# Editing a two-helix minibinder against the toxin RelE

The starting design is a 64-residue minibinder, two helices joined by a loop, that lies across strands and helices of its target, the addiction module toxin RelE from Campylobacterales.

Target sequence: MKDTDTFNKAVKKLKKRFRNIEKDYLAFLDSIQTDEDLGIYLGEGIYKTRIANTDKQGGKSGGYRLISYLKLIDNELYLMYIYDKSDFENVSEHDIDSLIISSLKS

Starting binder: SLSFEERLFLLVENVQNSVWAFAQSRKAGKEKEGAESADEVDDAIDDILRMLIKNLRKQWEAEQ

Here is the predicted structure of the unmutated complex.
């Protein structure tokens, strides 16, 4: 397992709100046995994983999202980014459309 | 020049930072949506990442 500078910056931002974030993602990392434990595949070795946020009531579906990269040649997991689902509580379906349109224009 | 892996890491970083910045500007507006709306945004981010990662591979192959 290797953490990236981007991941570490994201953890620092979230730790201001969620004091136990490190405990939570380290517990997840200790639980990994297979690629299936990494969750949703996004392509090119990139996965999105749901991690419980023990500072909240909501389980995995209401908790963190970990973006990781599994480099199969080395069997090494890189931690790339982390966010909490609550970061989107004030976003509408119209905002989703705008975000998608903006991504297509880039 | 950057390797494919380096470009992939930058792409993920740029997308996630942009989505974070967008979401933070909405919190400043103090509008609140339901949990179903948050789930739809979360799913939409997956779709955006899949599309951009696929396009990155296409761009890389065109440059080789």
């Amino acid at each position: 397992m290797k953490d990236t500078d981007t991941f570490n910056k994201a953890v620092k931002k979230l730790k201001k709100r969620f004091r136990n974030i490190e405990k939570d993602y380290l517990a997840f990392l200790d639980s990994i046995q297979t690629d299936e434990d990494l969750g949703i595949y996004l392509g090119e070795g990139i996965y999105k994983t749901r991690i419980a946020n023990t500072d909240k009531q909501g389980g995995k579906s209401g908790g963190y999202r970990l973006i990781s990269y599994l480099k199969l040649i080395d069997n090494e997991l890189y931690l790339m980014y982390i966010y909490d689902k609550s970061d989107f509580e004030n976003v509408s379906e119209h905002d989703i459309d705008s975000l998608i349109i903006s991504s297509l224009k880039s | 020049s950057l390797s494919f892996e380096e470009r992939l890491f930058l792409l993920v970083e740029n997308v996630q930072n942009s989505v974070w910045a967008f979401a933070q500007s909405r919190k400043a507006g103090k509008e609140k949506e339901g949990a179903e709306s948050a789930d739809e945004v979360d799913d939409a981010i997956d779709d955006i990442l899949r599309m951009l990662i696929k396009n990155l591979r296409k761009q890389w192959e065109a440059e080789q």

The binder's first helix runs past the target's Tyr69, Met80, Tyr81 and Phe88. Its second helix brings acidic side chains to the target's Lys48, Arg65 and Lys85, and nonpolar ones to the target's Leu42 and Ile100. All structures here come from a model, and all effects on binding are predicted from them rather than measured.

## 1. Glu13His + Arg57Ala

Binder Glu13 hydrogen-bonds to target Thr6, and binder Arg57 forms a salt bridge with target Glu44. What happens when they become histidine and alanine?

The design ranks worse than the start. Both new side chains still touch their partners, but the hydrogen bond and salt bridge are gone. Either loss could be responsible.

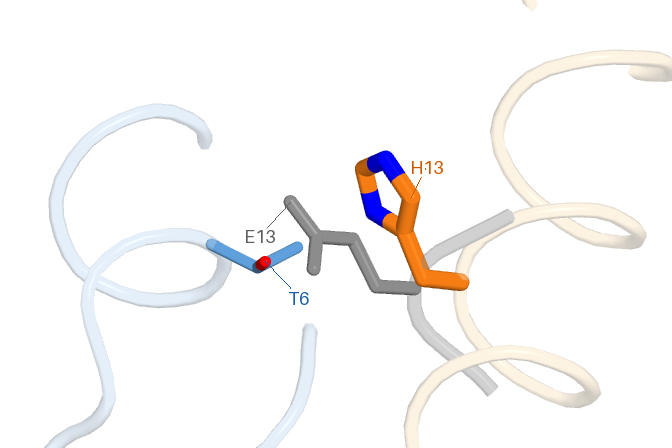
Glu13His beside target Thr6, with the old side chain in gray, the new one in orange and the target in blue. Dashes in these pictures mark polar contacts in a single prediction; the discussion ignores those that don't recur across predictions.

## 2. Asn17Asp

Binder Asn17 only grazes target Tyr81. Does its charged counterpart, aspartate, make a difference?

The ranking hardly moves, and the start remains the running best. Asp17 gains a hydrogen bond to target Tyr81, perhaps offset by the cost of drawing a charge away from water.

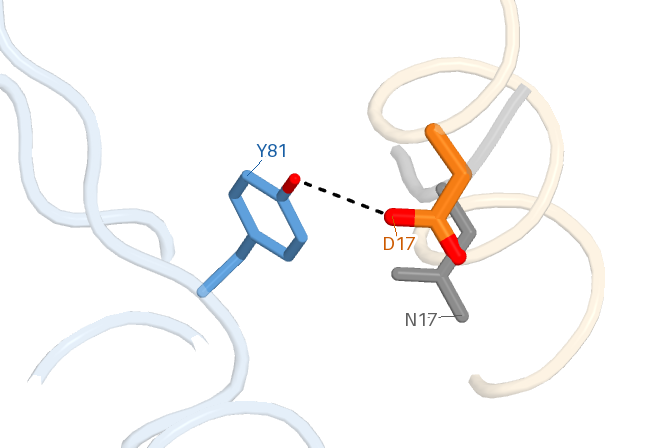
Asn17Asp beside target Tyr81.

## 3. Glu36Leu

Glu36, in the binder's loop, has no consistent contact with the target. What does leucine do here?

The predicted effect is strongly positive, and this design becomes the running best. Leu36 packs against target Val91, Ser92 and Glu93, while its backbone hydrogen-bonds to that of target Asn90 and Val91. Binder Gly34 adds a backbone bond to target Glu93. The nonpolar side chain probably seats the loop where the two backbones can pair.

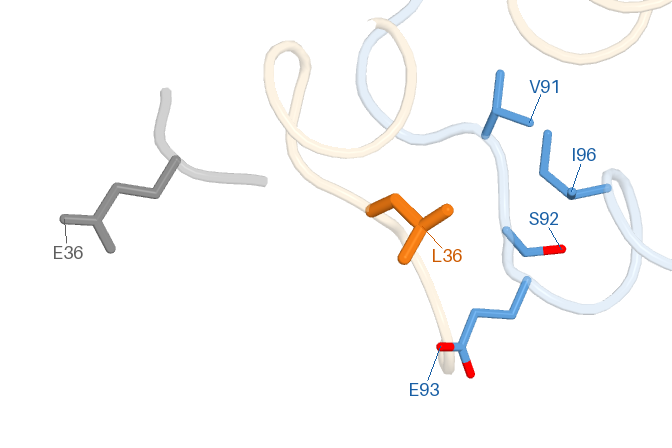
Glu36Leu with target Val91, Ser92, Glu93 and Ile96, the old binder overlaid on the new pose.

## 4. Leu36Asn

Binder Leu36 now rests on the target from Val91 to Glu93. How does asparagine, similar in size but polar, compare?

It ranks lower. Asn36 only brushes the target, and the backbone bonds from binder positions 34 and 36 disappear. Size alone seems insufficient to hold the loop in place.

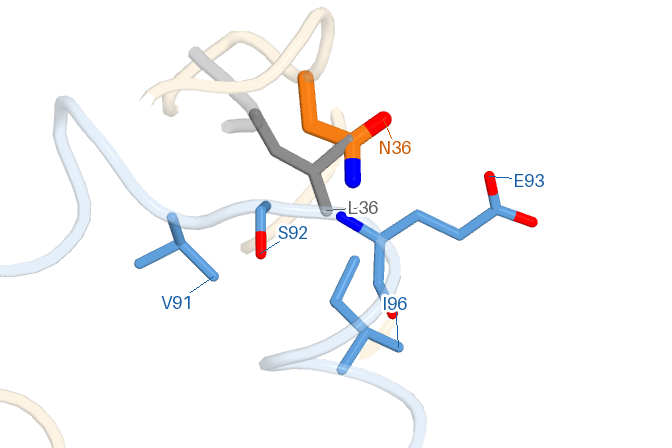
Leu36Asn with target Val91, Ser92, Glu93 and Ile96.

## 5. Val15Ile + Ile45Phe

Binder Val15 just reaches target Leu99, while binder Ile45 sits against target Tyr83 and Phe88. What comes of enlarging both?

The result is a poorer predicted binder. Phe45 adds contact with target Leu99, but Ile15 has no regular partner, and binder Glu13 loses its hold on target Thr6. The extra bulk may nudge the first helix out of position.

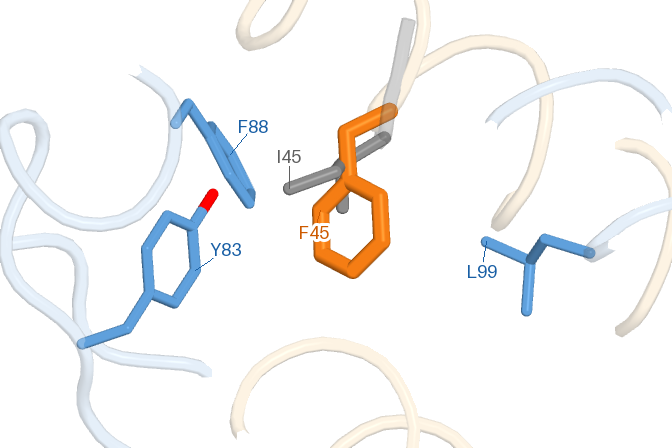
Ile45Phe with target Tyr83, Phe88 and Leu99.

## 6. Phe22Ile

Binder Phe22 lies against target Val91 and Asp95. Does it matter if isoleucine replaces the ring?

The design ranks about level with the running best and is not kept. Ile22 touches the same residues, suggesting that a branched nonpolar side chain can do the ring's job.

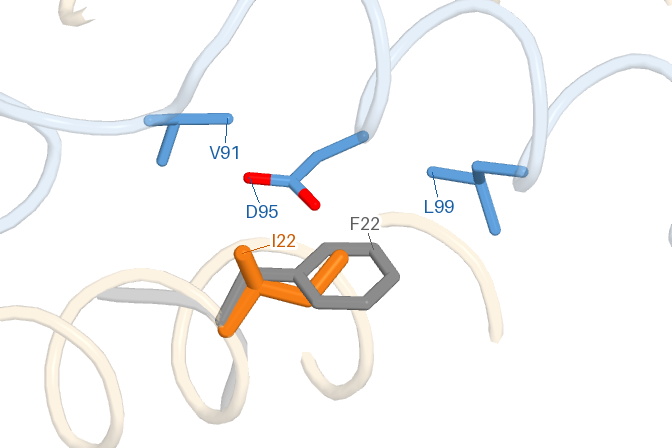
Phe22Ile with target Val91, Asp95 and Leu99.

## 7. Ile48Val

Binder Ile48 meets Ile96 and Ile100 on a target helix. What follows from trimming it to valine?

The predicted effect is neutral, so Ile48 stays. Val48 keeps target Ile100 and gives up target Ile96, a contact that apparently contributes little.

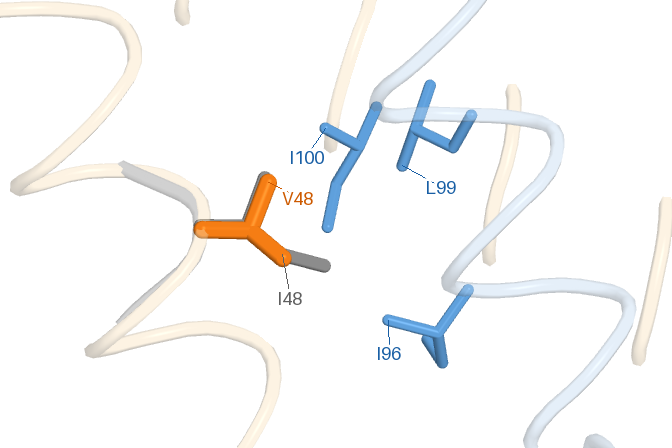
Ile48Val with target Ile96, Leu99 and Ile100.

## 8. Glu5Tyr + Asp42Leu

Binder Glu5 pairs with target Lys71 and hydrogen-bonds to target Tyr69. Binder Asp42 forms salt bridges with target Lys48 and Arg65 and a hydrogen bond with target Tyr83. What if both acids give way to uncharged residues?

The pair is predicted to destabilize the complex severely. The binder cannot be placed reliably, so its new contacts are unknown. Leaving the target's positive charges without partners is a plausible cause.

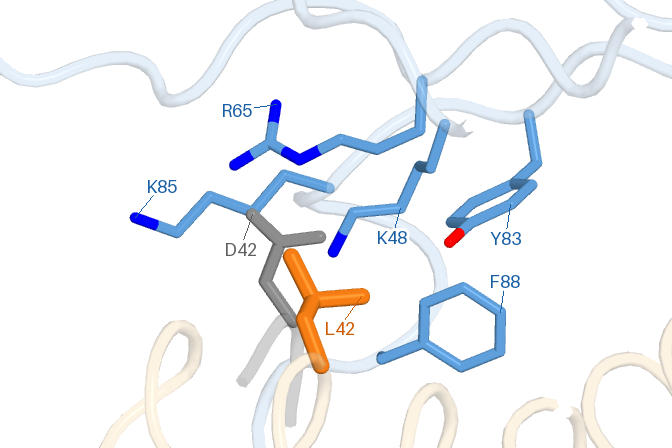
Asp42Leu with target Lys48, Arg65, Tyr83, Lys85 and Phe88.

## 9. Glu5Tyr + Ala38Lys

Binder Glu5, the partner of target Tyr69 and Lys71, again becomes tyrosine. How does that combine with lysine in place of binder Ala38, which touches target Lys85 and Glu89?

This design ranks far lower. Tyr5 touches target Tyr69 but makes neither of glutamate's polar bonds. Lys38 gains a salt bridge to target Glu89, yet also sits against the like-charged target Lys85. Two steep drops cast suspicion on Glu5Tyr, though neither isolates it.

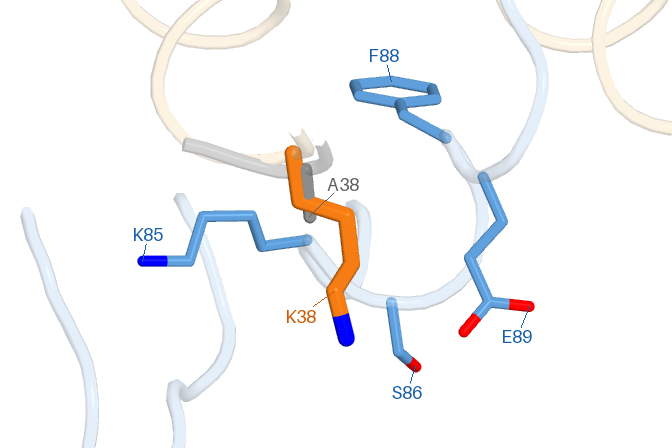
Ala38Lys with target Lys85, Ser86, Phe88 and Glu89.

## 10. Gln59Tyr

Late in the binder's second helix, Gln59 hydrogen-bonds to the backbone of target Ser106. How does tyrosine fare there?

The predicted effect is negative. Tyr59 finds no lasting contact, and binder Ser18, Leu36 and Ile45 each lose some packing. Glutamine's flexible amide probably reaches the end of the target chain more easily than a rigid ring does.

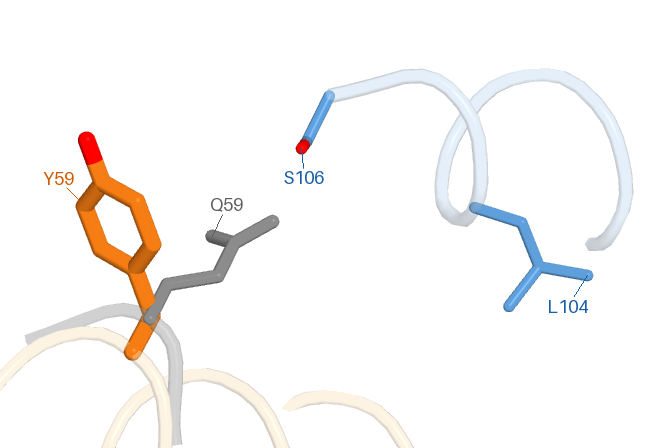
Gln59Tyr with target Leu104 and Ser106.

## 11. Leu36Tyr + Arg50Met

Binder Leu36 covers target Val91, Ser92 and Glu93. Binder Arg50 leans on target Leu42 and hydrogen-bonds to the backbone of target Tyr41. What do tyrosine and methionine change?

Together they rank worse. Tyr36 preserves the backbone pairing but shifts its packing to target Glu93 and Ile96. Met50 still touches target Leu42 but lacks the hydrogen bond. Either the altered fit or the missing bond could explain the decline.

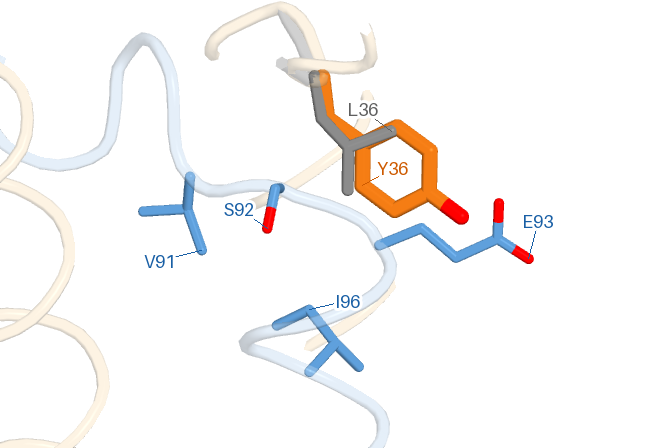
Leu36Tyr with target Val91, Ser92, Glu93 and Ile96.

## 12. Asn55Tyr

Binder Asn55 rests on target Leu104. What does an aromatic ring do beside that leucine?

The prediction is essentially unchanged, and the edit is set aside. Tyr55 touches the same leucine, and its larger surface finds no further partner.

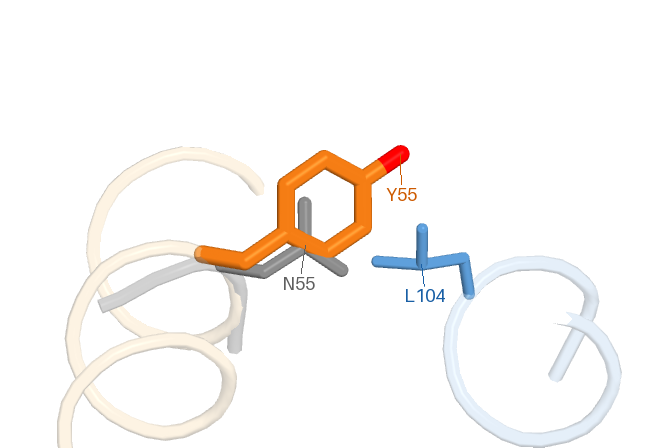
Asn55Tyr beside target Leu104.

## 13. Ser18Thr

Binder Ser18 contacts target Leu99. Does threonine's extra methyl group register?

The two designs roughly tie, so serine remains. Thr18 keeps the contact, and the site seems to have room for either small residue.

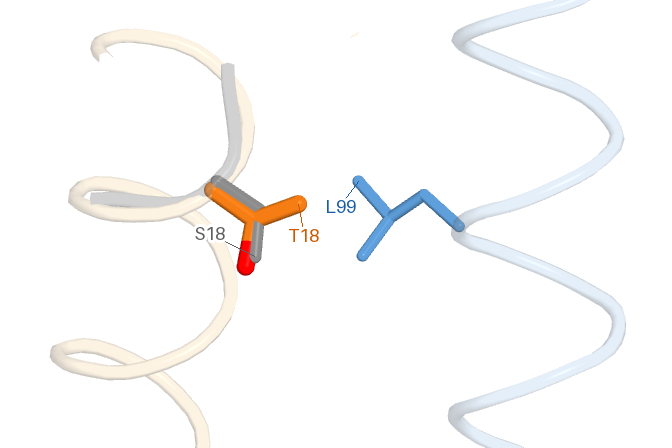
Ser18Thr beside target Leu99.

## 14. Gln16Leu + Leu52Ala

Binder Gln16 lies on target Tyr81 and Tyr83, and binder Leu52 on target Ser103 and Leu104. What happens when the first turns nonpolar and the second shrinks?

The edits are predicted to stabilize the complex, and both join Leu36 in the new running best. Leu16 meets the same tyrosines, binder Asn17 gains a hydrogen bond to target Tyr81, and Ala52 only skims target Ser103. Leucine may suit the aromatic surface better than an amide does, or alanine may ease crowding, but their contributions cannot be separated.

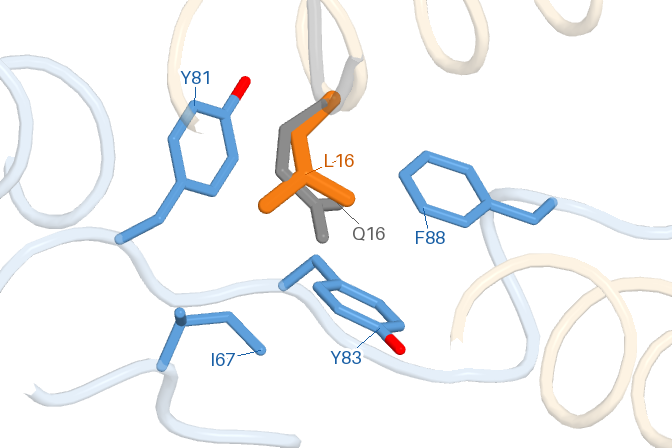
Gln16Leu with target Ile67, Tyr81, Tyr83 and Phe88.

## 15. Val12Trp

Binder Val12 sits on Met80 in a target strand. How does the site respond to tryptophan?

The design is a much poorer predicted binder. Trp12 reaches target Ile67 as well as Met80, but binder Phe9 loses target Tyr78 and binder Glu13 loses target Thr6. The large ring likely wedges this part of the helix away.

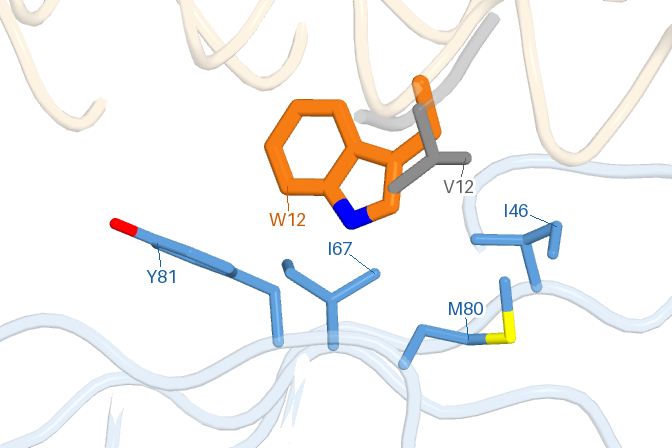
Val12Trp with target Ile46, Ile67, Met80 and Tyr81.

## 16. Phe22Asn + Ile45Trp

Binder Phe22 contacts target Val91 and Asp95, and binder Ile45 contacts target Tyr83 and Phe88. What is the effect of a small amide at the first site and a broad ring at the second?

The combination ranks lower. Asn22 and Trp45 hydrogen-bond to target Asp95 and Tyr83 respectively, but no longer pack against target Val91 and Tyr83. Binder Gly34 also loses its backbone bond. The new polar contacts may not repay the disturbed fit.

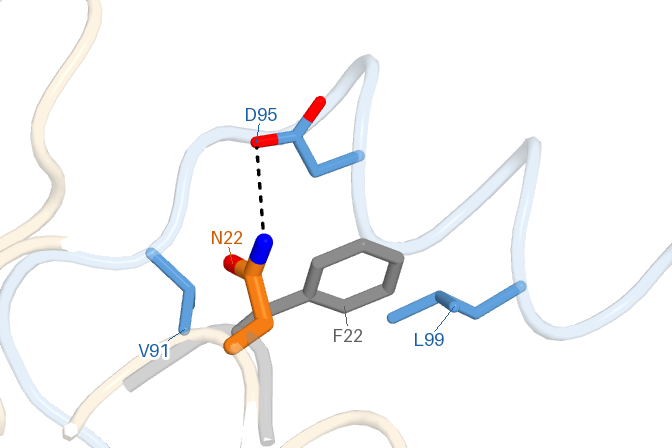
Phe22Asn with target Val91, Asp95 and Leu99.

## 17. Val15Leu + Asp39Leu

Binder Val15 lightly touches target Leu99 and Ser103, and binder Asp39 forms a salt bridge with target Lys85. What if both become leucine?

There is no clear change in rank, and the running best stands. Both leucines make only glancing contact. The lost salt bridge appears dispensable, unless the other edit compensates for it.

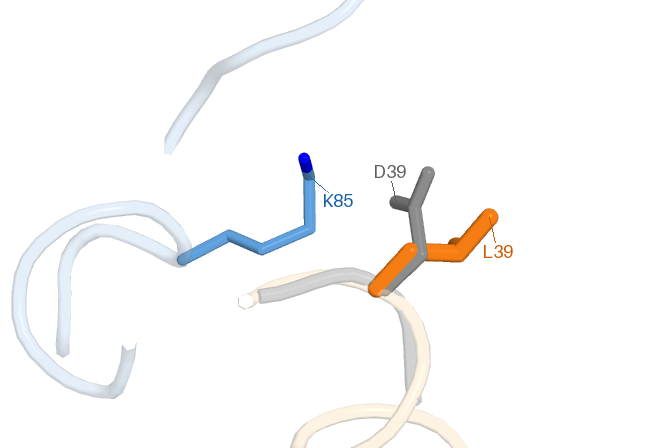
Asp39Leu beside target Lys85.

## 18. Arg26Lys

Binder Arg26 lies against target Asn90 and hydrogen-bonds to its backbone. How does lysine, with the same charge, compare?

It ranks about the same and is not carried forward. Lys26 keeps the packing without the hydrogen bond, which suggests that this bond matters little.

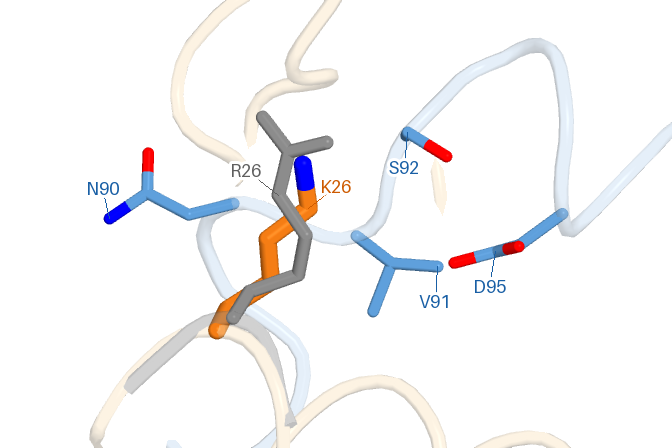
Arg26Lys with target Asn90, Val91, Ser92 and Asp95.

## What this target wants

The best design overall is design 14, which carries Gln16Leu + Glu36Leu + Leu52Ala relative to the start. It ranks far higher than the start, and its interface is modelled with confidence.

Final binder: SLSFEERLFLLVENVLNSVWAFAQSRKAGKEKEGALSADEVDDAIDDILRMAIKNLRKQWEAEQ

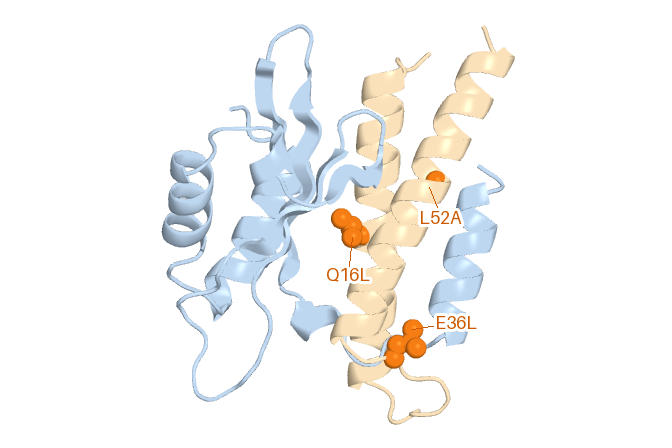
The final complex, with the target in pale blue, the binder in pale orange and the side chains that differ from the start as orange spheres.

The predictions most clearly favor leucine at binder position 36, where the loop pairs with the target's backbone at Asn90 and Val91. Glutamate and asparagine both rank lower there, as does tyrosine when combined with Arg50Met.

Along the helices, they favor medium-sized nonpolar side chains: binder Val12 on target Met80, binder Leu16 on target Tyr81 and Tyr83 (tested only together with Ala52), and binder Ile45 on target Tyr83 and Phe88. Binder position 22 accepts phenylalanine or isoleucine. Tryptophan at binder position 12 is strongly disfavored, and both designs with an aromatic ring at position 45 rank lower, although each carries a second edit.

Around that core, the predictions favor keeping the binder's acidic Glu5 opposite target Lys71, and its Asp42 opposite target Lys48 and Arg65. They also favor the polar contacts of binder Glu13, Arg50, Arg57 and Gln59. Of all these polar residues, only Gln59 is tested alone.

Binder positions 17, 18, 26, 48 and 55 tolerate the edits tried, as do 15 and 39 when both become leucine. Added bulk or an extra hydrogen bond is not enough in itself, and the predictions favor side chains that fit while leaving the loop pairing and the main charge pairs intact.